Fitting a nanobody to the helical face of a response regulator

How does a binder cover a surface where oily side chains sit beside acidic ones? Burying hydrocarbon releases ordered water, but stripping water from a charge is costly unless a polar partner replaces it. This largely helical site, on a response regulator from Acidobacteriota, poses both problems at once.

The target sequence, possibly one domain of the protein: MIPVKCLIADDADGARELLRYVLEGQEIEVIEARDGQEAIDLALEHTPDFVILDIGMPKVDGFGVVSALRGMQIFNATPILALTAASGDLNRRDFEKAGFTAWLPKPIRPAIIRQALADFTC

The starting nanobody: QVKLEESGGGLVQAGRSLRLSCAASEHTFEDYVMGWFRQAPGKERESVAVISARKGATSYADSVKGRFTISRDNAKKTLYLQMNSLKPEDTAVYYCAALFTGRSYKWSWGQGTQVTVSS

The predicted pose of the binder on its target:
């Protein structure tokens, strides 16, 4: 069985560790990026099935990263989820125009992750 | 803002090869994701090949896999596209593109070079 690969991008060590723990509990192979340059390089290197981007990364514009990935044919259909601590600031149209598949509020819970995976992997 | 200048385009018979070059004007060329895109008449611009910053990981459009090879020479600040086994459907304007991933994540584009493949 080939495991699902997820790239997670967050510059906070604790936040990435939490995401990794939740995803690995779902038998997902996790590739971690600490900034947007690393995220794009690792996405090209590993071709993940799924991407989760924390759009609040202080050194990197998460909207910029998703736009860059969507500019590459290999990532046209790849699910890319935005993680945000902000409530209600951006509408669904803004996320879709930027190229995100969906957005999820922080903090992330296992049930929310399981539901998001079911929406994109079935 | 990086400046990009393509060369090597032209008219070529199907089955033959061309090598495109793109000269870049930026000191930190190695920090850019680089790519070749193309736009055929009446179609939208599409990615053809992309090469990552620093590590040189590559990706290709399905239509060119096995025929085209992207490479970069960071010392010469030059991007290459080796195009083998050319087909008439490869006819397009080919653009060099650069993406700076340290700040803005905005693609910068060259002026383009015409590649025409005759049957």
């Amino acid at each position: 069985m080939i495991p699902v690969k997820c790239l997670i991008a967050d510059d906070a060590d604790g936040a990435r560790e939490l995401l990794r723990y939740v995803l690995e509990g779902q038998e997902i192979e996790v590739i971690e990026a600490r900034d947007g340059q690393e995220a794009i390089d690792l996405a090209l290197e590993h071709t993940p099935d799924f991407v989760i981007l924390d759009i609040g990364m202080p050194k990197v514009d998460g909207f910029g990263v998703v736009s860059a990935l969507r500019g590459m044919q290999i990532f046209n259909a790849t699910p890319i989820l935005a993680l945000t601590a902000a409530s209600g600031d951006l509408n669904r149209r803004d996320f879709e125009k930027a190229g995100f598949t969906a957005w999820l509020p922080k903090p992330i819970r296992p049930a929310i992750i399981r539901q998001a995976l079911a929406d994109f992997t079935c | 803002q990086v400046k990009l200048e393509e060369s090597g385009g032209g008219l070529v018979q199907a089955g033959r090869s061309l090598r495109l070059s793109c000269a870049a004007s930026e000191h930190t060329f190695e920090d850019y994701v680089m790519g070749w895109f193309r736009q055929a008449p009446g179609k939208e611009r599409e990615s053809v090949a992309v090469i990552s910053a620093r590590k040189g990981a590559t990706s290709y459009a399905d239509s060119v896999k096995g025929r085209f090879t992207i490479s970069r020479d960071n010392a010469k600040k030059t991007l290459y596209l080796q195009m083998n086994s050319l087909k008439p459907e490869d006819t397009a304007v080919y653009y060099c593109a650069a993406l700076f991933t340290g700040r803005s994540y905005k693609w910068s584009w060259g002026q383009g070079t015409q590649v025409t493949v005759s049957s």

All structures and binding effects here come from computation rather than experiment. Numbering runs sequentially along each chain, not by an antibody scheme. Each trial makes swaps in the best binder so far, called the reference, and residues belong to the binder unless identified as the target's.

What does S59L+Y105H do to the starting design?

Prediction: The pair is computed to be strongly favorable and becomes the reference. In CDR2, Ser59 touches target Ile74, whereas Leu59 lies against target Leu44, Thr47 and Phe75, a mostly nonpolar patch that plausibly suits leucine. In CDR3, Tyr105 lies over target Gly36, Ile40, Val60, Gly64 and Val65; His105 instead meets target Phe63 and hydrogen-bonds through its backbone to target Ser67. The whole binder shifts, and neither swap can be credited alone.

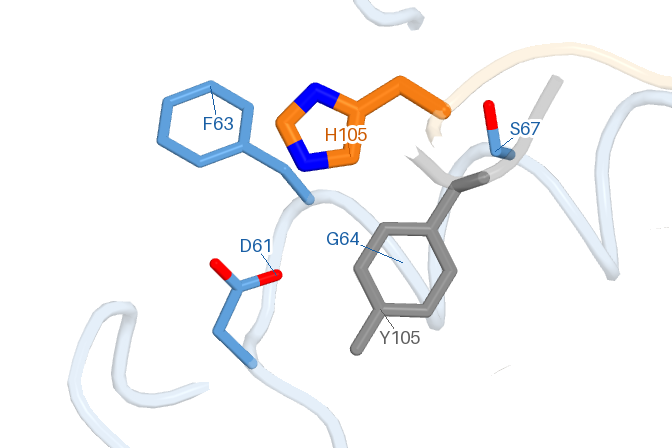
Y105H, with the old binder laid onto the new pose, the old side chain gray, the new one orange, and target Asp61, Phe63, Gly64 and Ser67 blue. The close-ups each come from a single predicted structure, whose polar contacts are dashed; the text goes by what most predictions agree on, which may be fewer bonds.

How does L99T+H105S fare in CDR3?

Prediction: It is computed to be strongly unfavorable. In the reference, Leu99 rests on target Ser67 and Ala68, and His105 on target Phe63. Smaller polar side chains may cover this helix poorly, but the variant cannot be placed reliably, so its contacts are unknown.

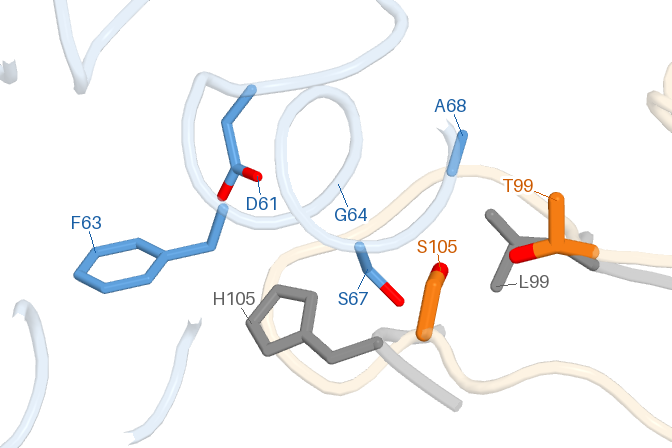
H105S and L99T near target Asp61, Phe63, Ser67 and Ala68.

What follows from T58V+L59Y+L99M?

Prediction: The combination is computed to be unfavorable. Position 58 only grazes target Leu44 either way, and Met99 keeps leucine's partners. Tyr59 retains target Leu44 and Thr47 but trades target Phe75 for Ile74, suggesting that a flat ring fits this patch less well than leucine.

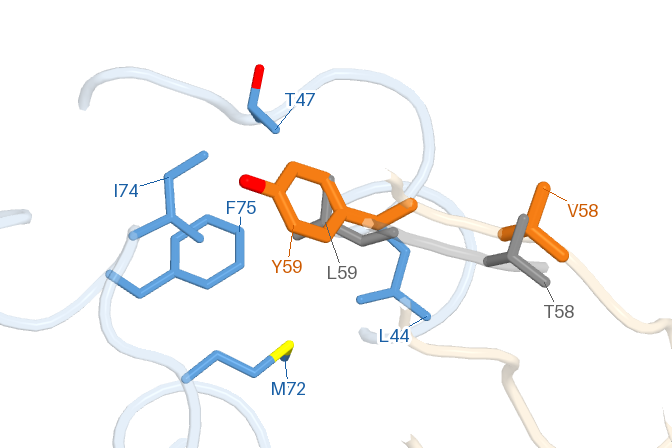
L59Y and T58V near target Leu44, Thr47, Ile74 and Phe75.

How does V50M+S52G+L99F compare with the reference?

Prediction: These swaps are computed to be unfavorable. In CDR2, Met50 sits on target Met72 as valine does, while Gly52 lacks the hydroxyl with which serine hydrogen-bonds to target Asp41. Phe99 adds contact with target Gly64, and the Ala53 backbone picks up target Asp41, but these gains apparently fall short of compensating.

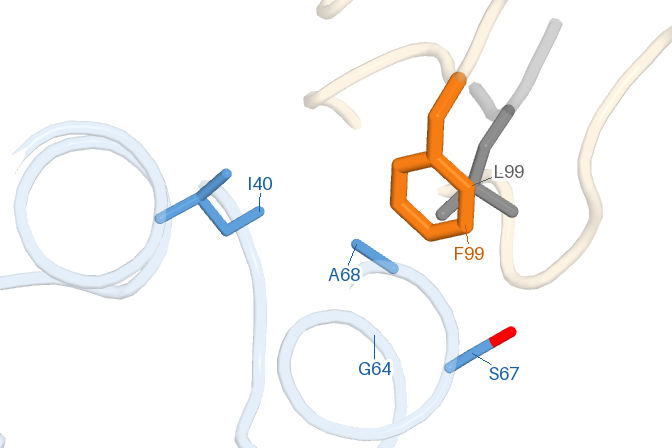
L99F near target Ile40, Gly64, Ser67 and Ala68.

What is the effect of R54K+S104A?

Prediction: The effect is computed to be unfavorable. Arg54 in CDR2 leans on target Gln37, which Lys54 hardly reaches, perhaps because lysine lacks arginine's broad, flat tip. Position 104 in CDR3 has no lasting target contact in either form, so contacts cannot explain any part it plays.

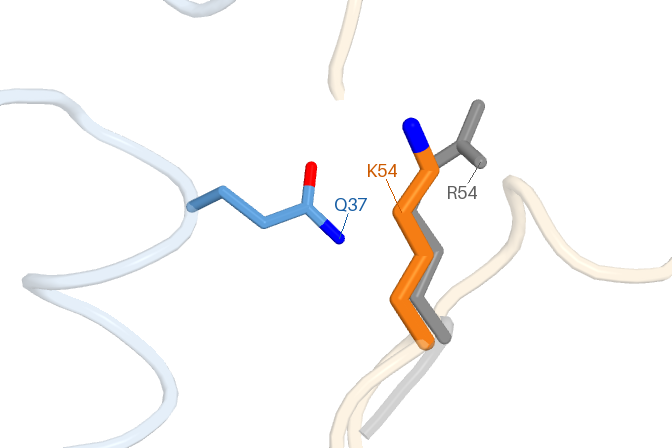
R54K beside target Gln37.

What happens with K55R+L99I+G102Y?

Prediction: This set is computed to be favorable, and all three swaps enter the reference. Lys55 in CDR2 only brushes target Asp41, whereas Arg55 forms salt bridges with target Asp41 and Glu45. In CDR3, Gly102 scarcely meets target Lys59, but Tyr102 lies against target Gln37, Lys59 and Val60 and hydrogen-bonds to that glutamine. Ile99 keeps leucine's partners. Charge pairing and added ring surface are both plausible contributors.

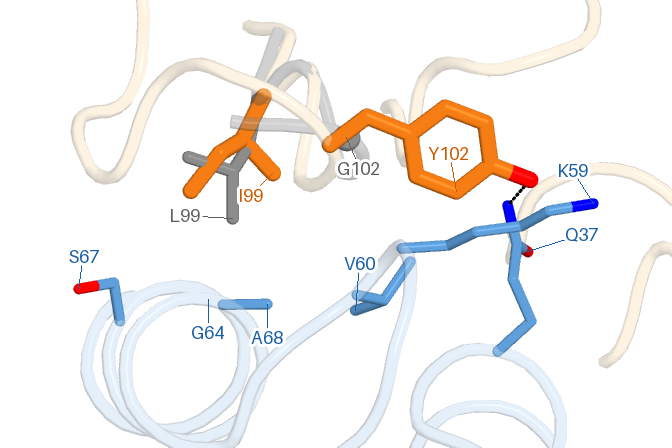
L99I and G102Y near target Gln37, Lys59, Val60, Ser67 and Ala68.

How does L59I+H105I fare against this reference?

Prediction: The pair is computed to be unfavorable. Leu59 now touches target Leu44, Thr47, Ile74 and Phe75; isoleucine, branching closer to the backbone, misses the threonine. Ile105 keeps target Phe63 and the backbone bond to target Ser67, but loses histidine's hydrogen bond to target Asp61 and its contact with target Gly64. Either shape or lost polarity could be responsible.

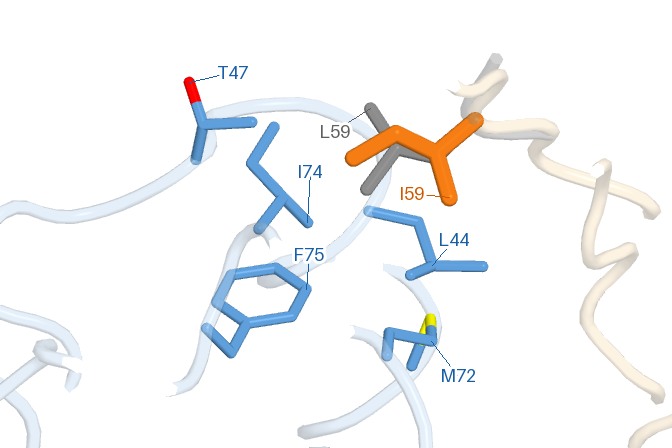
L59I near target Leu44, Thr47, Ile74 and Phe75.

What does S52T+R55Y do in CDR2?

Prediction: It is computed to be unfavorable. Thr52 preserves the hydrogen bond to target Asp41 and adds packing. Tyr55 still touches that aspartate but, being neutral, gives up arginine's salt bridges, a likely cost beside acidic residues. Nearby, Ala57 loses target Leu44 and Glu45, and Leu59 loses target Thr47.

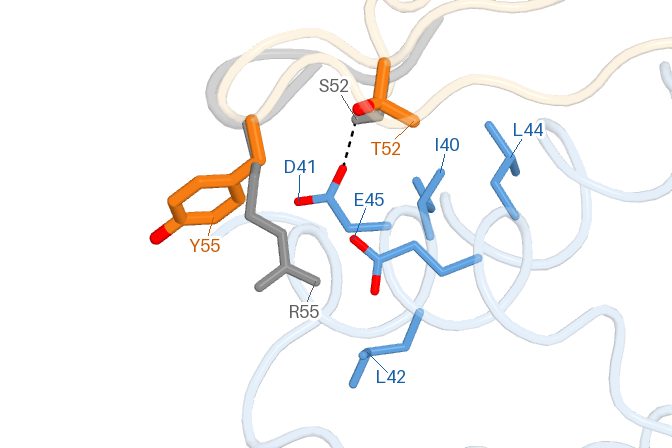
S52T and R55Y near target Asp41, Leu44 and Glu45.

Where does L59M+H105T+W107H lead?

Prediction: The result is computed to be strongly unfavorable, and no dependable binding arrangement emerges. In the reference, Trp107 of CDR3 covers target Ala68 and Gly71 and hydrogen-bonds to the backbone of target Ser67. Shrinking that ring while also altering Leu59 and His105 may disturb too much of the interface at once.

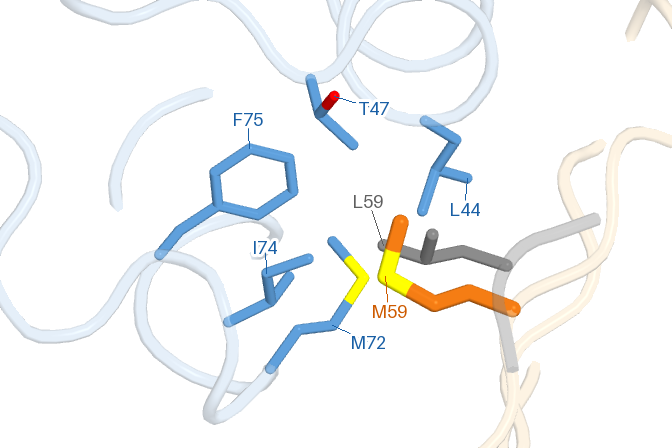
L59M near target Leu44, Thr47, Ile74 and Phe75.

What about R55K+T58W+W107V?

Prediction: Together these swaps are computed to be strongly unfavorable. The variant's placement is too uncertain to assign contacts. Valine cannot reproduce the ring or side-chain hydrogen bond of Trp107, lysine may pair less well than Arg55 with the target's acids, and Trp58 adds bulk where threonine only skims target Leu44. Any of these could matter.

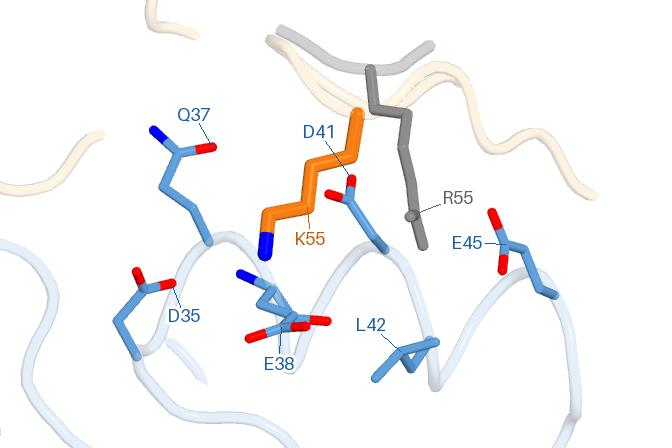
R55K, with the variant laid onto the earlier design's pose, near target Glu38, Asp41 and Glu45.

How does the binder respond to A57G+L59V?

Prediction: The change is computed to be strongly unfavorable. Ala57 in CDR2 nestles against target Asp41, Leu44 and Glu45, while glycine retains only a faint touch on the leucine. Val59 falls short of target Thr47 and Phe75. Ser52 and Arg55 also lose their polar links to target Asp41, so trimming these side chains may loosen the surrounding loop.

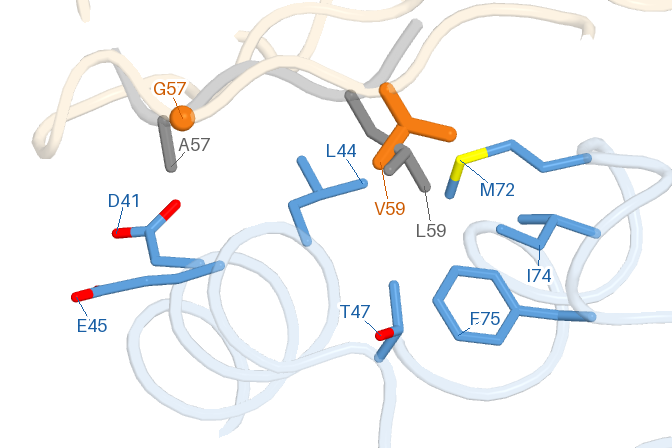
L59V and A57G near target Asp41, Leu44, Glu45, Thr47 and Phe75.

What comes of D31T+V50P+Y102L?

Prediction: This trial is computed to be unfavorable. Position 31 in CDR1 stays at the fringe of target Gln37, and Pro50 still meets target Met72. The clearest difference is that Leu102 gives up tyrosine's hydrogen bond and packing and merely grazes target Asp61. Framework contacts also suffer, including that of Phe37 with target Gly71, so the cost may be shared.

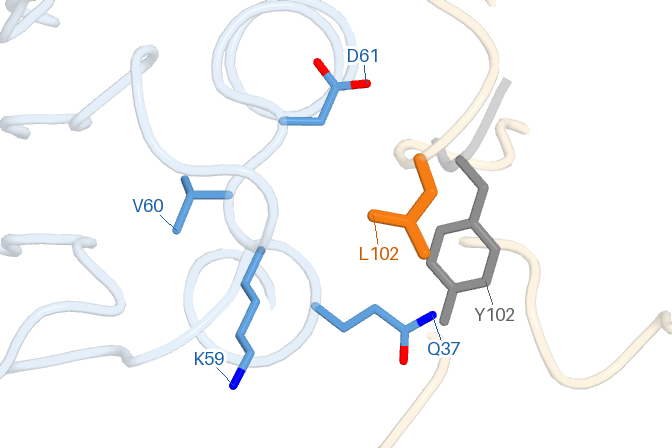
Y102L near target Gln37, Lys59, Val60 and Asp61.

What does T101P+H105N do in CDR3?

Prediction: The pair is computed to be roughly neutral, and the reference stays. Pro101 keeps threonine's contact with target Gly64 but not with target Val60. Asn105 retains only the backbone bond to target Ser67. Meanwhile, Tyr102 gains hydrogen bonds to the backbone of target Gly36 and Gln37, and the Asp31 backbone bonds to target Gln37. Gains and losses may cancel.

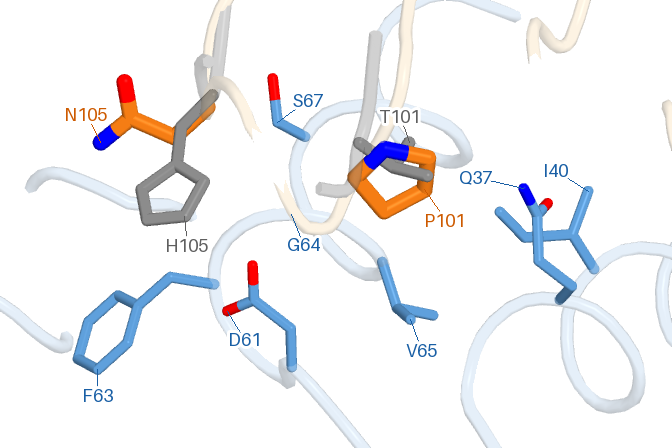
T101P and H105N near target Gln37, Asp61, Phe63, Gly64 and Ser67.

How does R55K+L59S, which restores two starting residues, turn out?

Prediction: Reverting them is computed to be strongly unfavorable. Lys55 touches target Asp41 without arginine's salt bridges, and Ser59 keeps only target Leu44 from the nonpolar patch. Positive charge alone apparently does not secure the pairing, and a small hydroxyl side chain offers little cover for an oily surface.

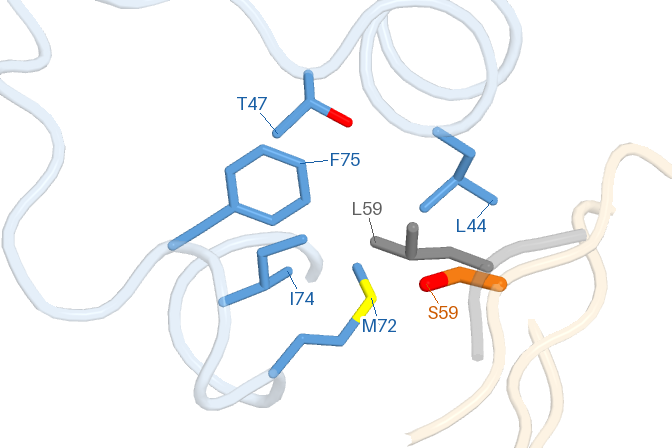
L59S near target Leu44, Thr47, Ile74 and Phe75.

What is the outcome of V50Y+R55I+L59E?

Prediction: It is computed to be strongly unfavorable. Tyr50 adds contact with target Leu44 and a bond to the backbone of target Gln73, though framework Ser47 loses a hydrogen bond to that glutamine. Ile55 cannot form salt bridges. Glu59 keeps only target Ile74 and brings a charge to nonpolar surroundings, probably at a cost in lost hydration.

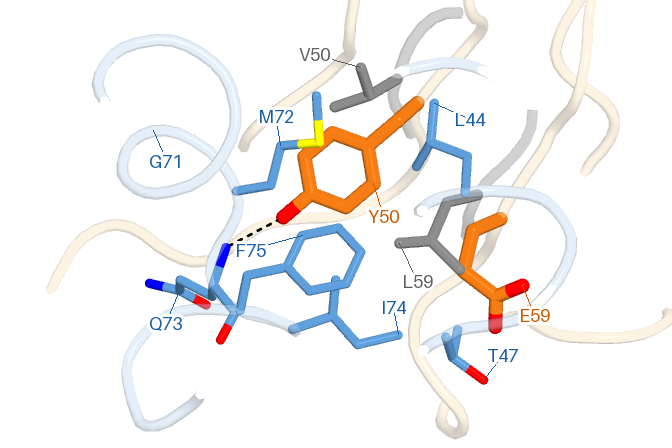
L59E and V50Y near target Leu44, Met72, Gln73 and Ile74.

How do the phenylalanines of L59F+Y102F fare?

Prediction: They are computed to be unfavorable as a pair. Phe59 holds target Leu44 and Ile74 but misses target Thr47 and Phe75, suggesting that oiliness alone is insufficient. Phe102, lacking tyrosine's hydroxyl, loses the hydrogen bond to target Gln37 and rests only on target Lys59.

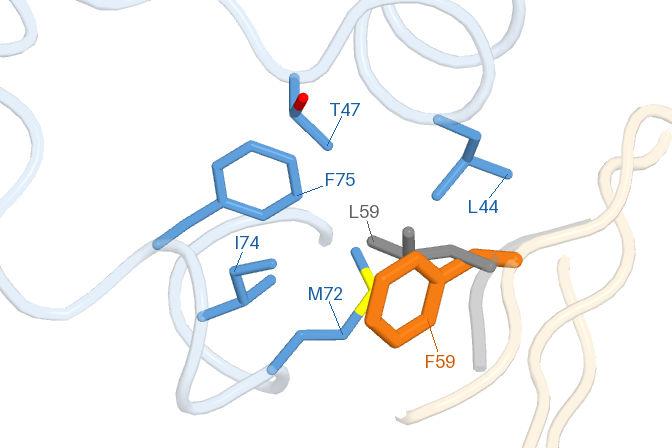
L59F near target Leu44, Thr47, Ile74 and Phe75.

What happens with M34L+T101P?

Prediction: The pair is computed to be favorable and is carried forward. Pro101 keeps target Gly64 and exchanges target Val60 for Ile40. Tyr102 gains hydrogen bonds to the backbone of target Gly36 and Lys59, and the Asp31 backbone bonds to target Gln37, although Arg55 loses its salt bridge to target Asp41. Proline may stiffen CDR3 in a useful shape. Position 34 in CDR1 makes no persistent target contact before or after, but could act indirectly, so proline cannot take sole credit.

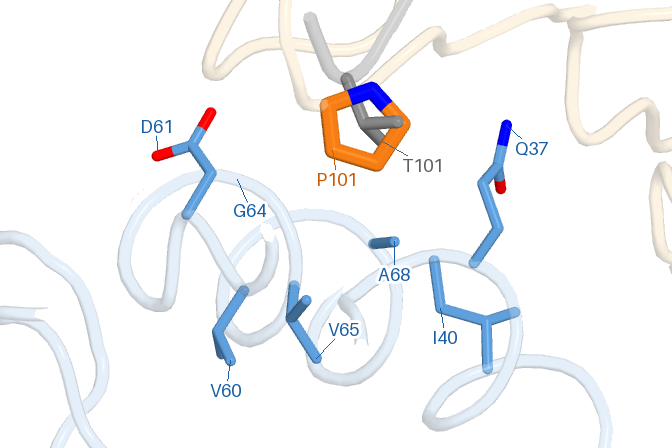
T101P near target Gln37, Ile40, Val60 and Gly64.

The best design overall carries M34L+K55R+S59L+L99I+T101P+G102Y+Y105H. Relative to the start, this set is computed to be strongly favorable, and the interface is modelled with confidence.

Its sequence: QVKLEESGGGLVQAGRSLRLSCAASEHTFEDYVLGWFRQAPGKERESVAVISARRGATLYADSVKGRFTISRDNAKKTLYLQMNSLKPEDTAVYYCAAIFPYRSHKWSWGQGTQVTVSS

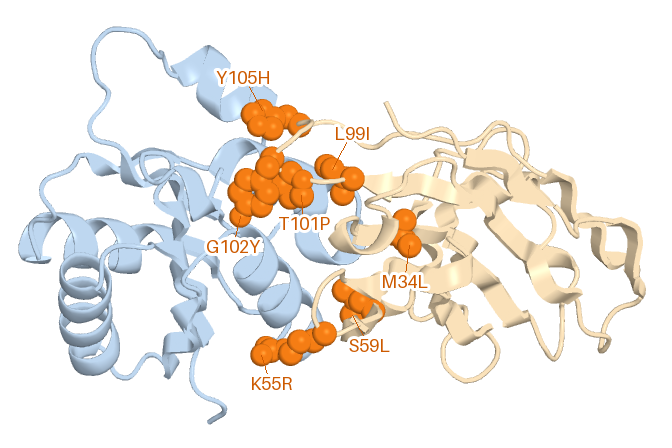
The whole final complex, with the target pale blue, the binder pale orange, and side chains that differ from the start as orange spheres.

What does this target want from a binder? Because the swaps come in groups, preferences at single positions are inferences. In CDR2, the predictions favor leucine at 59, the only residue tried there that is seen to span target Leu44, Thr47 and Phe75 together. Beside target Asp41 and Glu45, they favor arginine at 55, a hydroxyl at 52 and alanine at 57, with Arg54 reaching target Asp35 and Gln37.

In CDR3, they favor an aliphatic side chain at 99 and tryptophan at 107 over target Ser67 and Ala68, and a tyrosine at 102 that both packs and hydrogen-bonds. Proline at 101 is favored in company with Leu34. Histidine at 105 serves target Asp61 and Phe63, although asparagine is tolerated alongside Pro101. The predictions argue against small, charged or aromatic replacements for Leu59, against giving up Arg55 or Tyr102, against glycine at 52 or 57, and against shrinking Trp107.